A methionine on a strand of the molybdopterin synthase catalytic subunit from a Chloroflexota bacterium offers a binder a flexible, greasy side chain with charged neighbors, a glutamate and an arginine. Here a 113-residue nanobody is edited against that site. Every structure, and every gain, loss or tie described below, is a computed estimate rather than a measurement.

The target sequence: MVTAKALDSSLIRSAVQTDESGAVIIFEGVVRNHHEGHSVVRLEYEAYVEMATTQILHVRDEILSTFREREVYEVMIQHRIGTLEIGDTSLIVAVSAAHRADAFEAALKAVDRVKETVPIWKKEWSADGAQWQEGLKPRP

The starting nanobody: EVQLVESGGGVVQPGGSLRLSCVASRISSDIKLMAWYRQTPGNQRDWLATITKKGDSVYADSVKGRFTVSRDNAKNTVYLQMNSLRPEDTALYYCRDELRDYWGQGTLVTVSS

Modelled complex:
Amino acid sequence: MVTAKALDSSLIRSAVQTDESGAVIIFEGVVRNHHEGHSVVRLEYEAYVEMATTQILHVRDEILSTFREREVYEVMIQHRIGTLEIGDTSLIVAVSAAHRADAFEAALKAVDRVKETVPIWKKEWSADGAQWQEGLKPRP
Amino acid sequence: EVQLVESGGGVVQPGGSLRLSCVASRISSDIKLMAWYRQTPGNQRDWLATITKKGDSVYADSVKGRFTVSRDNAKNTVYLQMNSLRPEDTALYYCRDELRDYWGQGTLVTVSS
């Protein structure tokens, strides 16, 4: 899911769990006050929402398919867009699985695939002026 | 694929109540995260509430205390109870499977004196 609303990790933790689950992993990507040697006071995330949503669904399906035989039961992915302050959650990746090793591996792979394939980019704002770093931008 | 069908919309006076229903066409444990949205002409869809399979729920500030989301898992149905309705609640109301990005076609609510 791509959304402008604040992400709720407690709600997603409740939603991802199954009765078969022995492990739940929650990854939260959080806005830091520092990136690549410069200070950050806030971020703005931008996306083509329909394309980003489609790619997030593809990542979920890829992870569920890759880990089918290793009892990964659910993968939930939410990315926030718009203006975020320091400490705000920009990304939640939640995984439920029978066993902790598979839950950790699936969660890490899901986070990596989101960053590699989902067309969401950011602008970083510093204390001394506007700066930005580009992520994945789709073709216009 | 899951098909979502909203119902229960209509015309109501300010201060009135309505209950919306969202029925999923398949009986499945796949419906883990369901939400209600509304849309006025020329605007984006606004999120209102989300409910988990276990019944945990969160609300947008604009409707908190007036709207209640609930579900009946045996019927694959999610409800939105809307109380103390105001003219600004006039909109097309949608349910959404937030996990798999399925939307219903919407049900119209009109609040007018």

Numbering runs sequentially along each chain, with no antibody scheme. The methionine is target Met76, flanked by Glu74 and Arg60. The binder's CDR1 and CDR3 loops meet this patch, and CDR3 also reaches target Met1 and Thr53. CDR2 lies against the target helix carrying Leu11, Ser14 and Ala15, while binder framework residue Trp47 rests on target Lys5. Each variant is built from, and compared with, the best design so far: the current lead.

The short version for E98Y/L99K: predicted binding is far worse. In the starting CDR3, Glu98 lies against target Met1, and Leu99 against target Arg60 and Met76. The variant cannot be placed reliably on the target. A lysine beside Arg60 could be repelled, but either swap may be responsible.

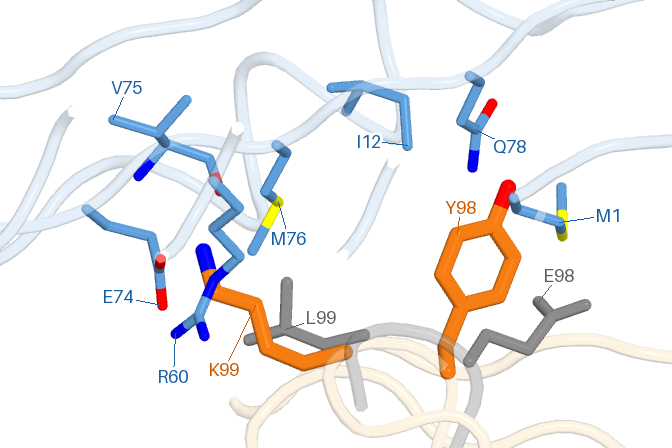
E98Y/L99K overlaid on the earlier pose, with old side chains gray, new ones orange and target residues, including Met1, Arg60 and Met76, blue. Dashes in these pictures mark polar contacts in a single prediction; the description keeps to bonds found in a majority of the models.

With L99Y, the modelled association with the target seems to improve. The tyrosine keeps leucine's contacts with target Arg60 and Met76, adds a backbone hydrogen bond with Arg60, and both touches and hydrogen-bonds to Glu74. A ring with a polar tip plausibly suits this greasy patch and its charged rim. Binder Thr50 also gains a hydrogen bond to target Lys5. This becomes the current lead.

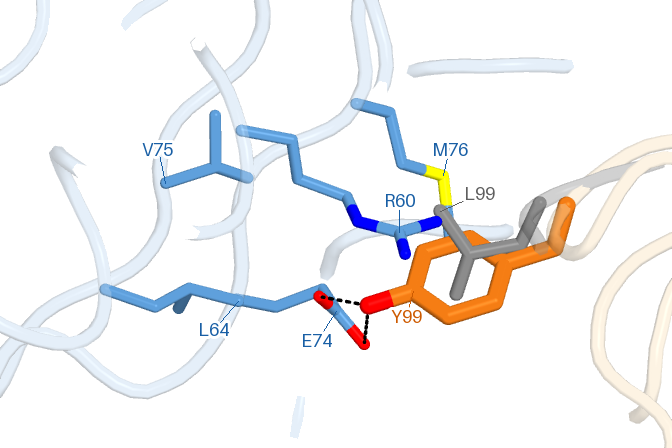
L99Y beside target Arg60, Glu74 and Met76.

A note on Y99G/D101Q: computed binding goes down sharply, and no dependable complex emerges. Glycine removes the ring that lay across target Arg60, Glu74 and Met76 and may loosen CDR3, while glutamine changes the residue facing target Thr53. The two effects cannot be separated.

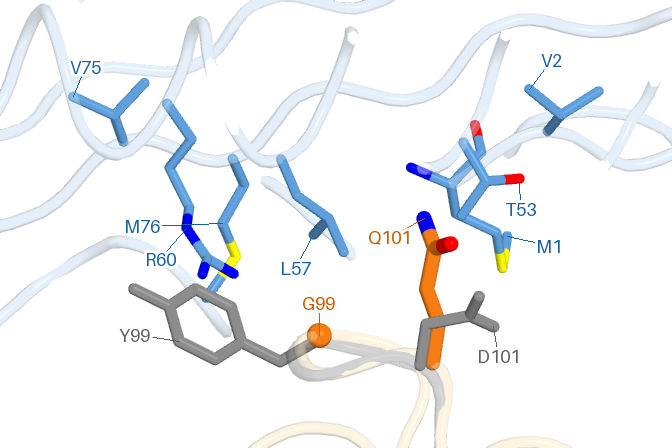
Y99G/D101Q overlaid on the earlier pose, near target Thr53, Arg60 and Met76.

For R100S/D101N, predicted binding is about steady. Binder Arg100 only grazes target Leu57 and Arg60, and serine still grazes Leu57. Binder Asn101 keeps target Thr53 and adds Met1. Elsewhere, binder Leu33 leaves target Ala15, and binder Thr50 and Glu98 lose their polar links to target Lys5. Gains and losses may cancel, and the L99Y design stays the current lead.

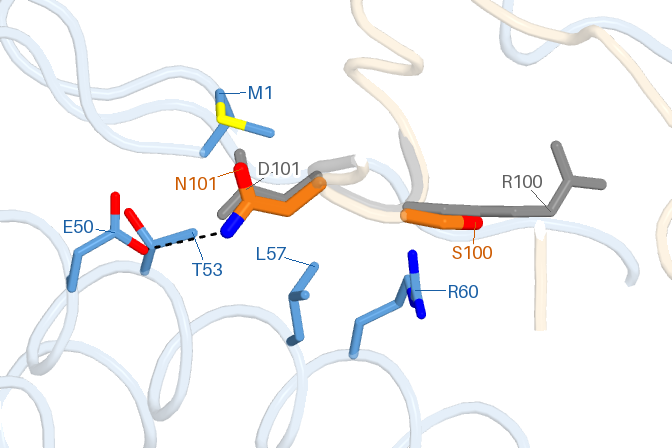
R100S/D101N near target Met1, Thr53, Leu57 and Arg60.

The binder with R96L/Y99V is a stronger predicted hit than the current lead. In CDR3, Leu96 only brushes target Met1, where arginine sat snugly. Val99 holds target Arg60 and Met76 but gives up tyrosine's hydrogen bonds and Glu74 contact. Those losses do not explain a gain, though new contacts, binder Leu33 with target Leu11 and binder Asp101 with target Met1, suggest the loops settle differently. Both swaps are carried forward.

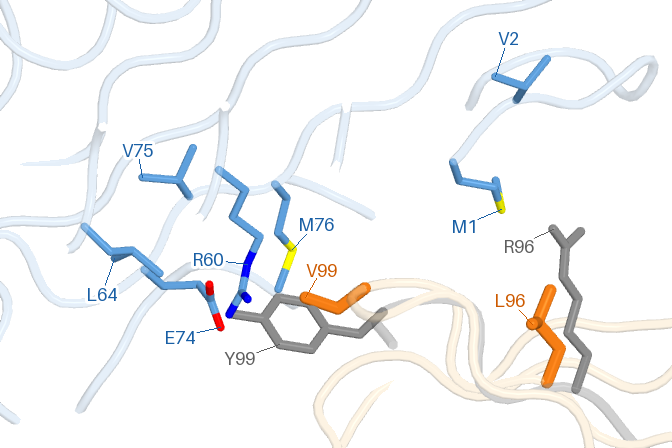
R96L/Y99V with target Met1, Arg60, Glu74 and Met76.

V99L is predicted to be strongly unfavorable for binding. Leucine at this CDR3 position touches target Met76 but loses Arg60, and binder Asp101 slips off target Met1. Both side chains are hydrophobic, so shape probably matters: valine, branched close to the backbone, may seat the loop better. Since the larger tyrosine also beat leucine, size alone is an unlikely explanation.

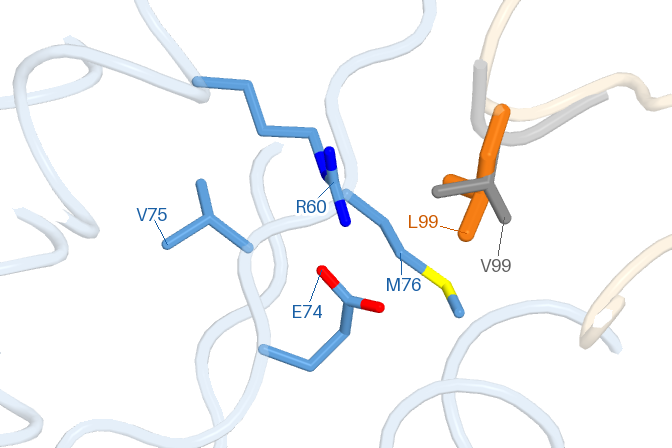
V99L beside target Arg60, Glu74 and Met76.

The short version for K32Y/D56N: much worse binding is expected. In CDR1, Lys32 lies along target Glu74 and Met76 and forms a salt bridge with the glutamate. In CDR2, Asp56 hydrogen-bonds to target Ser14. Tyrosine cannot replace that salt bridge, which is a plausible cost, but both charges vanish together and the variant has no trustworthy bound structure.

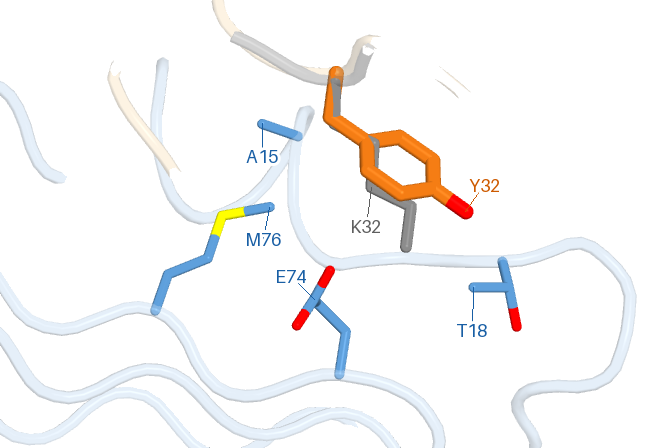
K32Y near target Ala15, Thr18, Glu74 and Met76.

With L33I/E98M, the modelled association seems to deteriorate badly, leaving the binder's placement uncertain. In the current lead, CDR1's Leu33 rests on target Leu11, while CDR3's Glu98 touches target Met1 and forms a salt bridge with Lys5. Methionine cannot pair with that charge, and isoleucine's different branching may fit the helix less well.

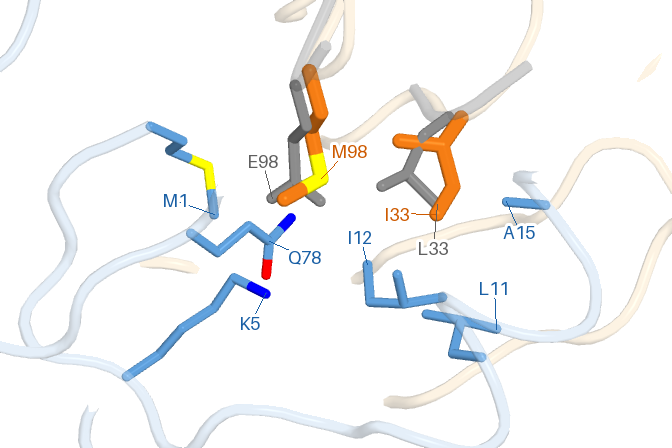
L33I/E98M overlaid on the earlier pose, near target Met1, Lys5, Leu11 and Gln78.

A note on T52L/D101T: predicted binding falls a long way. In CDR2, Leu52 touches target Leu11 and Ala15 just as threonine did, but nearby binder Asp56 loses its hydrogen bond to target Ser14. In CDR3, Thr101 keeps target Thr53 but loses aspartate's contact with Met1, including a hydrogen bond to its backbone. Either loop could account for the drop.

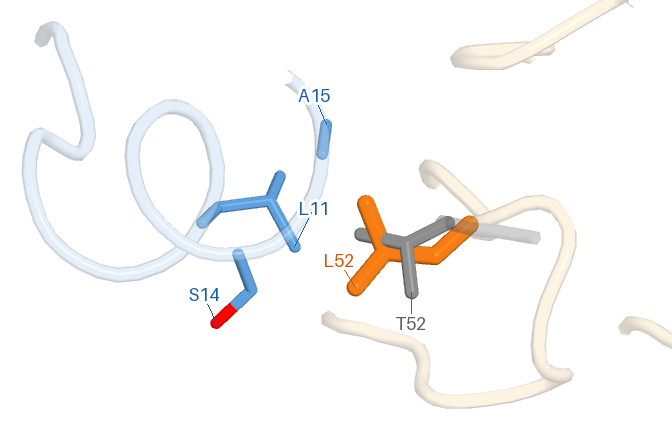
T52L against target Leu11, Ser14 and Ala15.

For T52L/D56N, computed binding is much lower. Binder Leu52 now touches target Ser14 as well as Leu11 and Ala15, yet binder Asn56 finds no lasting partner, and binder Lys32 no longer nestles against target Glu74. Both T52L variants lose the Ser14 hydrogen bond, hinting that bulk at position 52 displaces the loop, although here Asp56 itself is also gone.

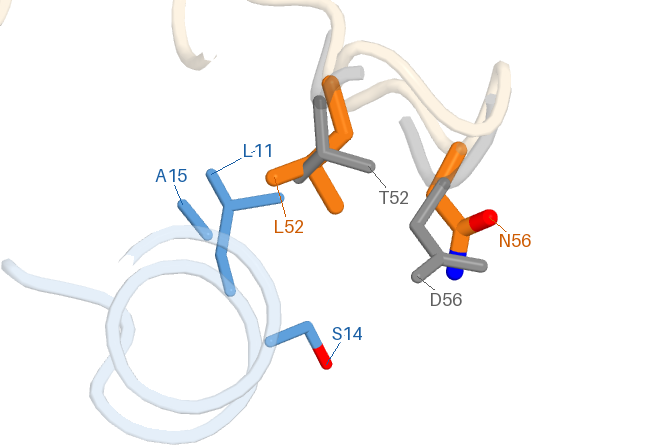
T52L/D56N beside target Leu11, Ser14 and Ala15.

The binder with L33Y is a far weaker predicted hit than the current lead. Leucine here sits against target Leu11, whereas the tyrosine variant finds no convincing way to dock. This lone swap pins the loss on CDR1 position 33, where the space beside the helix may be too tight for a ring or too greasy for a hydroxyl.

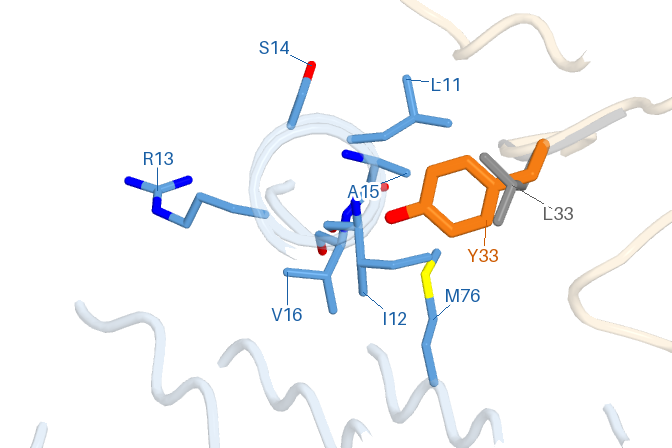
L33Y overlaid on the earlier pose, near target Leu11, Ile12, Ala15 and Met76.

K32R/E98I is computed to be highly unfavorable, and the bound arrangement is unresolved. Arginine keeps the positive charge that binder Lys32 offers target Glu74, though in a bulkier form. Isoleucine removes the charge that binder Glu98 offers target Lys5. Every replacement of Glu98 so far has fared badly, but always alongside another swap.

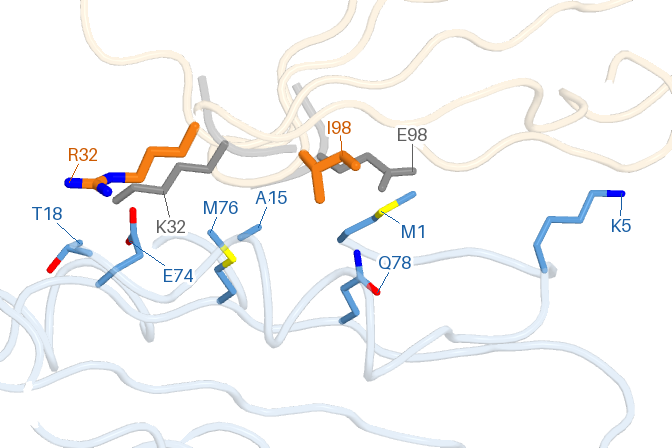
K32R/E98I with target Met1, Lys5, Glu74 and Met76.

The short version for T52Q/V99W: binding is predicted to be far worse. Binder Trp99 spreads over target Ala15, Val16, Glu74 and Met76 and makes a backbone hydrogen bond with Arg60. Meanwhile, binder Gln52 loses target Ala15, binder Lys32 loses target Met76, and binder Asp56 loses target Ser14. The larger side chains may win new contacts at the price of disturbing established ones.

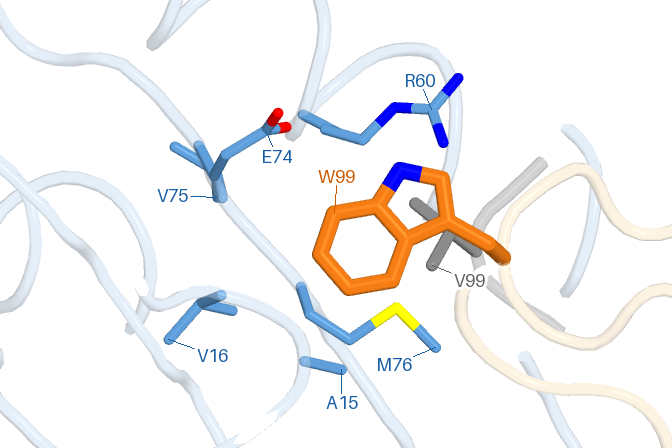
V99W among target Ala15, Val16, Arg60, Glu74 and Met76.

With D101W, the computed association seems to deteriorate. Tryptophan in this CDR3 position keeps target Met1 and Thr53 and reaches Leu57, but loses aspartate's hydrogen bond to the Met1 backbone. The added greasy contact apparently fails to offset that loss, or the cost of accommodating such a large ring.

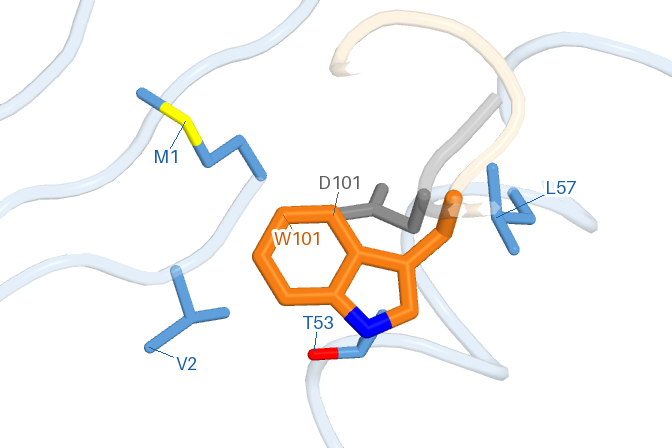
D101W beside target Met1, Thr53 and Leu57.

A note on T50I/R100K: modelled binding drops steeply. In CDR2, Ile50 touches target Leu11 as threonine did. In CDR3, Arg100 sat close to the like-charged target Arg60, and the lysine, still positive, only skims Leu57 and Arg60. These contacts do not explain so large a loss.

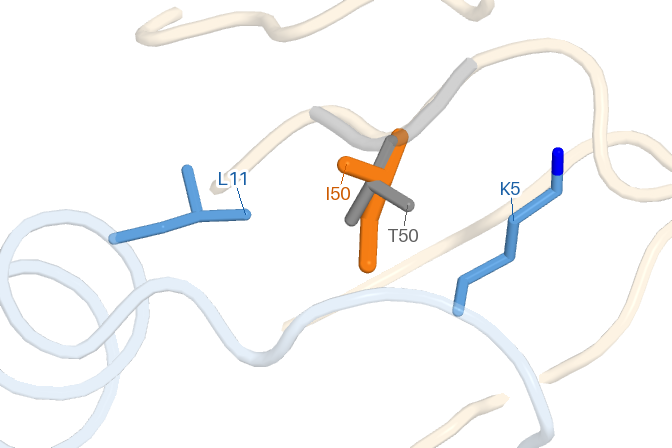
T50I near target Lys5 and Leu11.

For L33F/V99G, expected binding is far lower, with no reliable docked structure. Phenylalanine puts a ring where binder Leu33 met target Leu11, and glycine strips away the side chain that met target Arg60 and Met76. Both echo earlier losing variants, so crowding in CDR1, a gap at CDR3, or both could be at work.

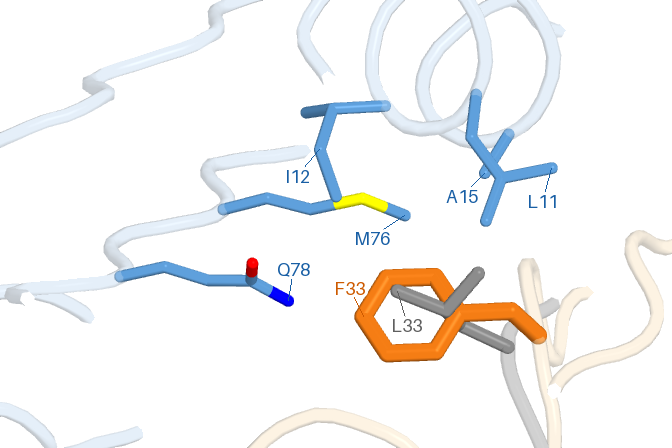
L33F overlaid on the earlier pose, near target Leu11, Ile12, Ala15 and Met76.

The binder with V58G/D101V is a stronger predicted hit than the current lead. In CDR3, Val101 gives up the hydrogen bond to the target's Met1 backbone but nestles against Met1, Thr53 and Leu57, and binder Glu98 gains a hydrogen bond to target Gln78. Valine reaches the same residues as tryptophan, perhaps with less crowding. In CDR2, Gly58 hardly reaches target Leu11, which binder Leu33 also leaves. Neither swap can be credited alone, and both are kept.

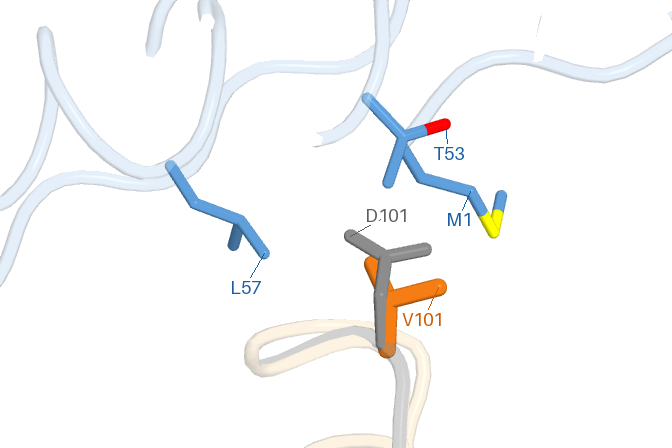
D101V against target Met1, Thr53 and Leu57.

That variant is the best design overall. It differs from the start by V58G/R96L/L99V/D101V, is predicted to bind far better, and has a confidently modelled interface.

Its sequence: EVQLVESGGGVVQPGGSLRLSCVASRISSDIKLMAWYRQTPGNQRDWLATITKKGDSGYADSVKGRFTVSRDNAKNTVYLQMNSLRPEDTALYYCLDEVRVYWGQGTLVTVSS

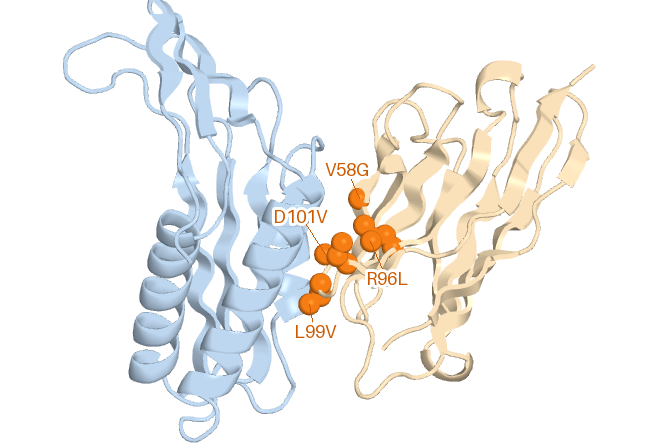
The whole final complex, with the target pale blue, the binder pale orange and side chains that differ from the start as orange spheres.

So what does this target want? At its Arg60 and Met76 patch, the predictions favor valine or tyrosine over leucine at binder position 99, with valine, alongside Leu96, in the best design. Toward target Met1, Thr53 and Leu57, they favor a compact hydrophobic valine at position 101, at least when paired with Gly58.

Around those contacts, the best model retains complementary charges: binder Lys32 for target Glu74, and binder Glu98 for target Lys5. Along the target helix carrying Leu11, Ser14 and Ala15, it uses modest side chains, with binder Leu33, Thr50 and Thr52 supplying the fit and Asp56 the hydrogen bond to Ser14. Binder Trp47 and Thr50 also hold target Lys5. Of these retained residues, only Leu33 is tested alone, so the case for the others is softer.

The predictions argue against rings at position 33 and tryptophan at 101. Less directly, they discourage glycine, lysine or tryptophan at 99, larger residues at 52, and disturbing either salt bridge. Above all, they favor side chains that fit while leaving the salt bridges and the Ser14 hydrogen bond intact, since touching more of the target does not reliably improve predicted binding.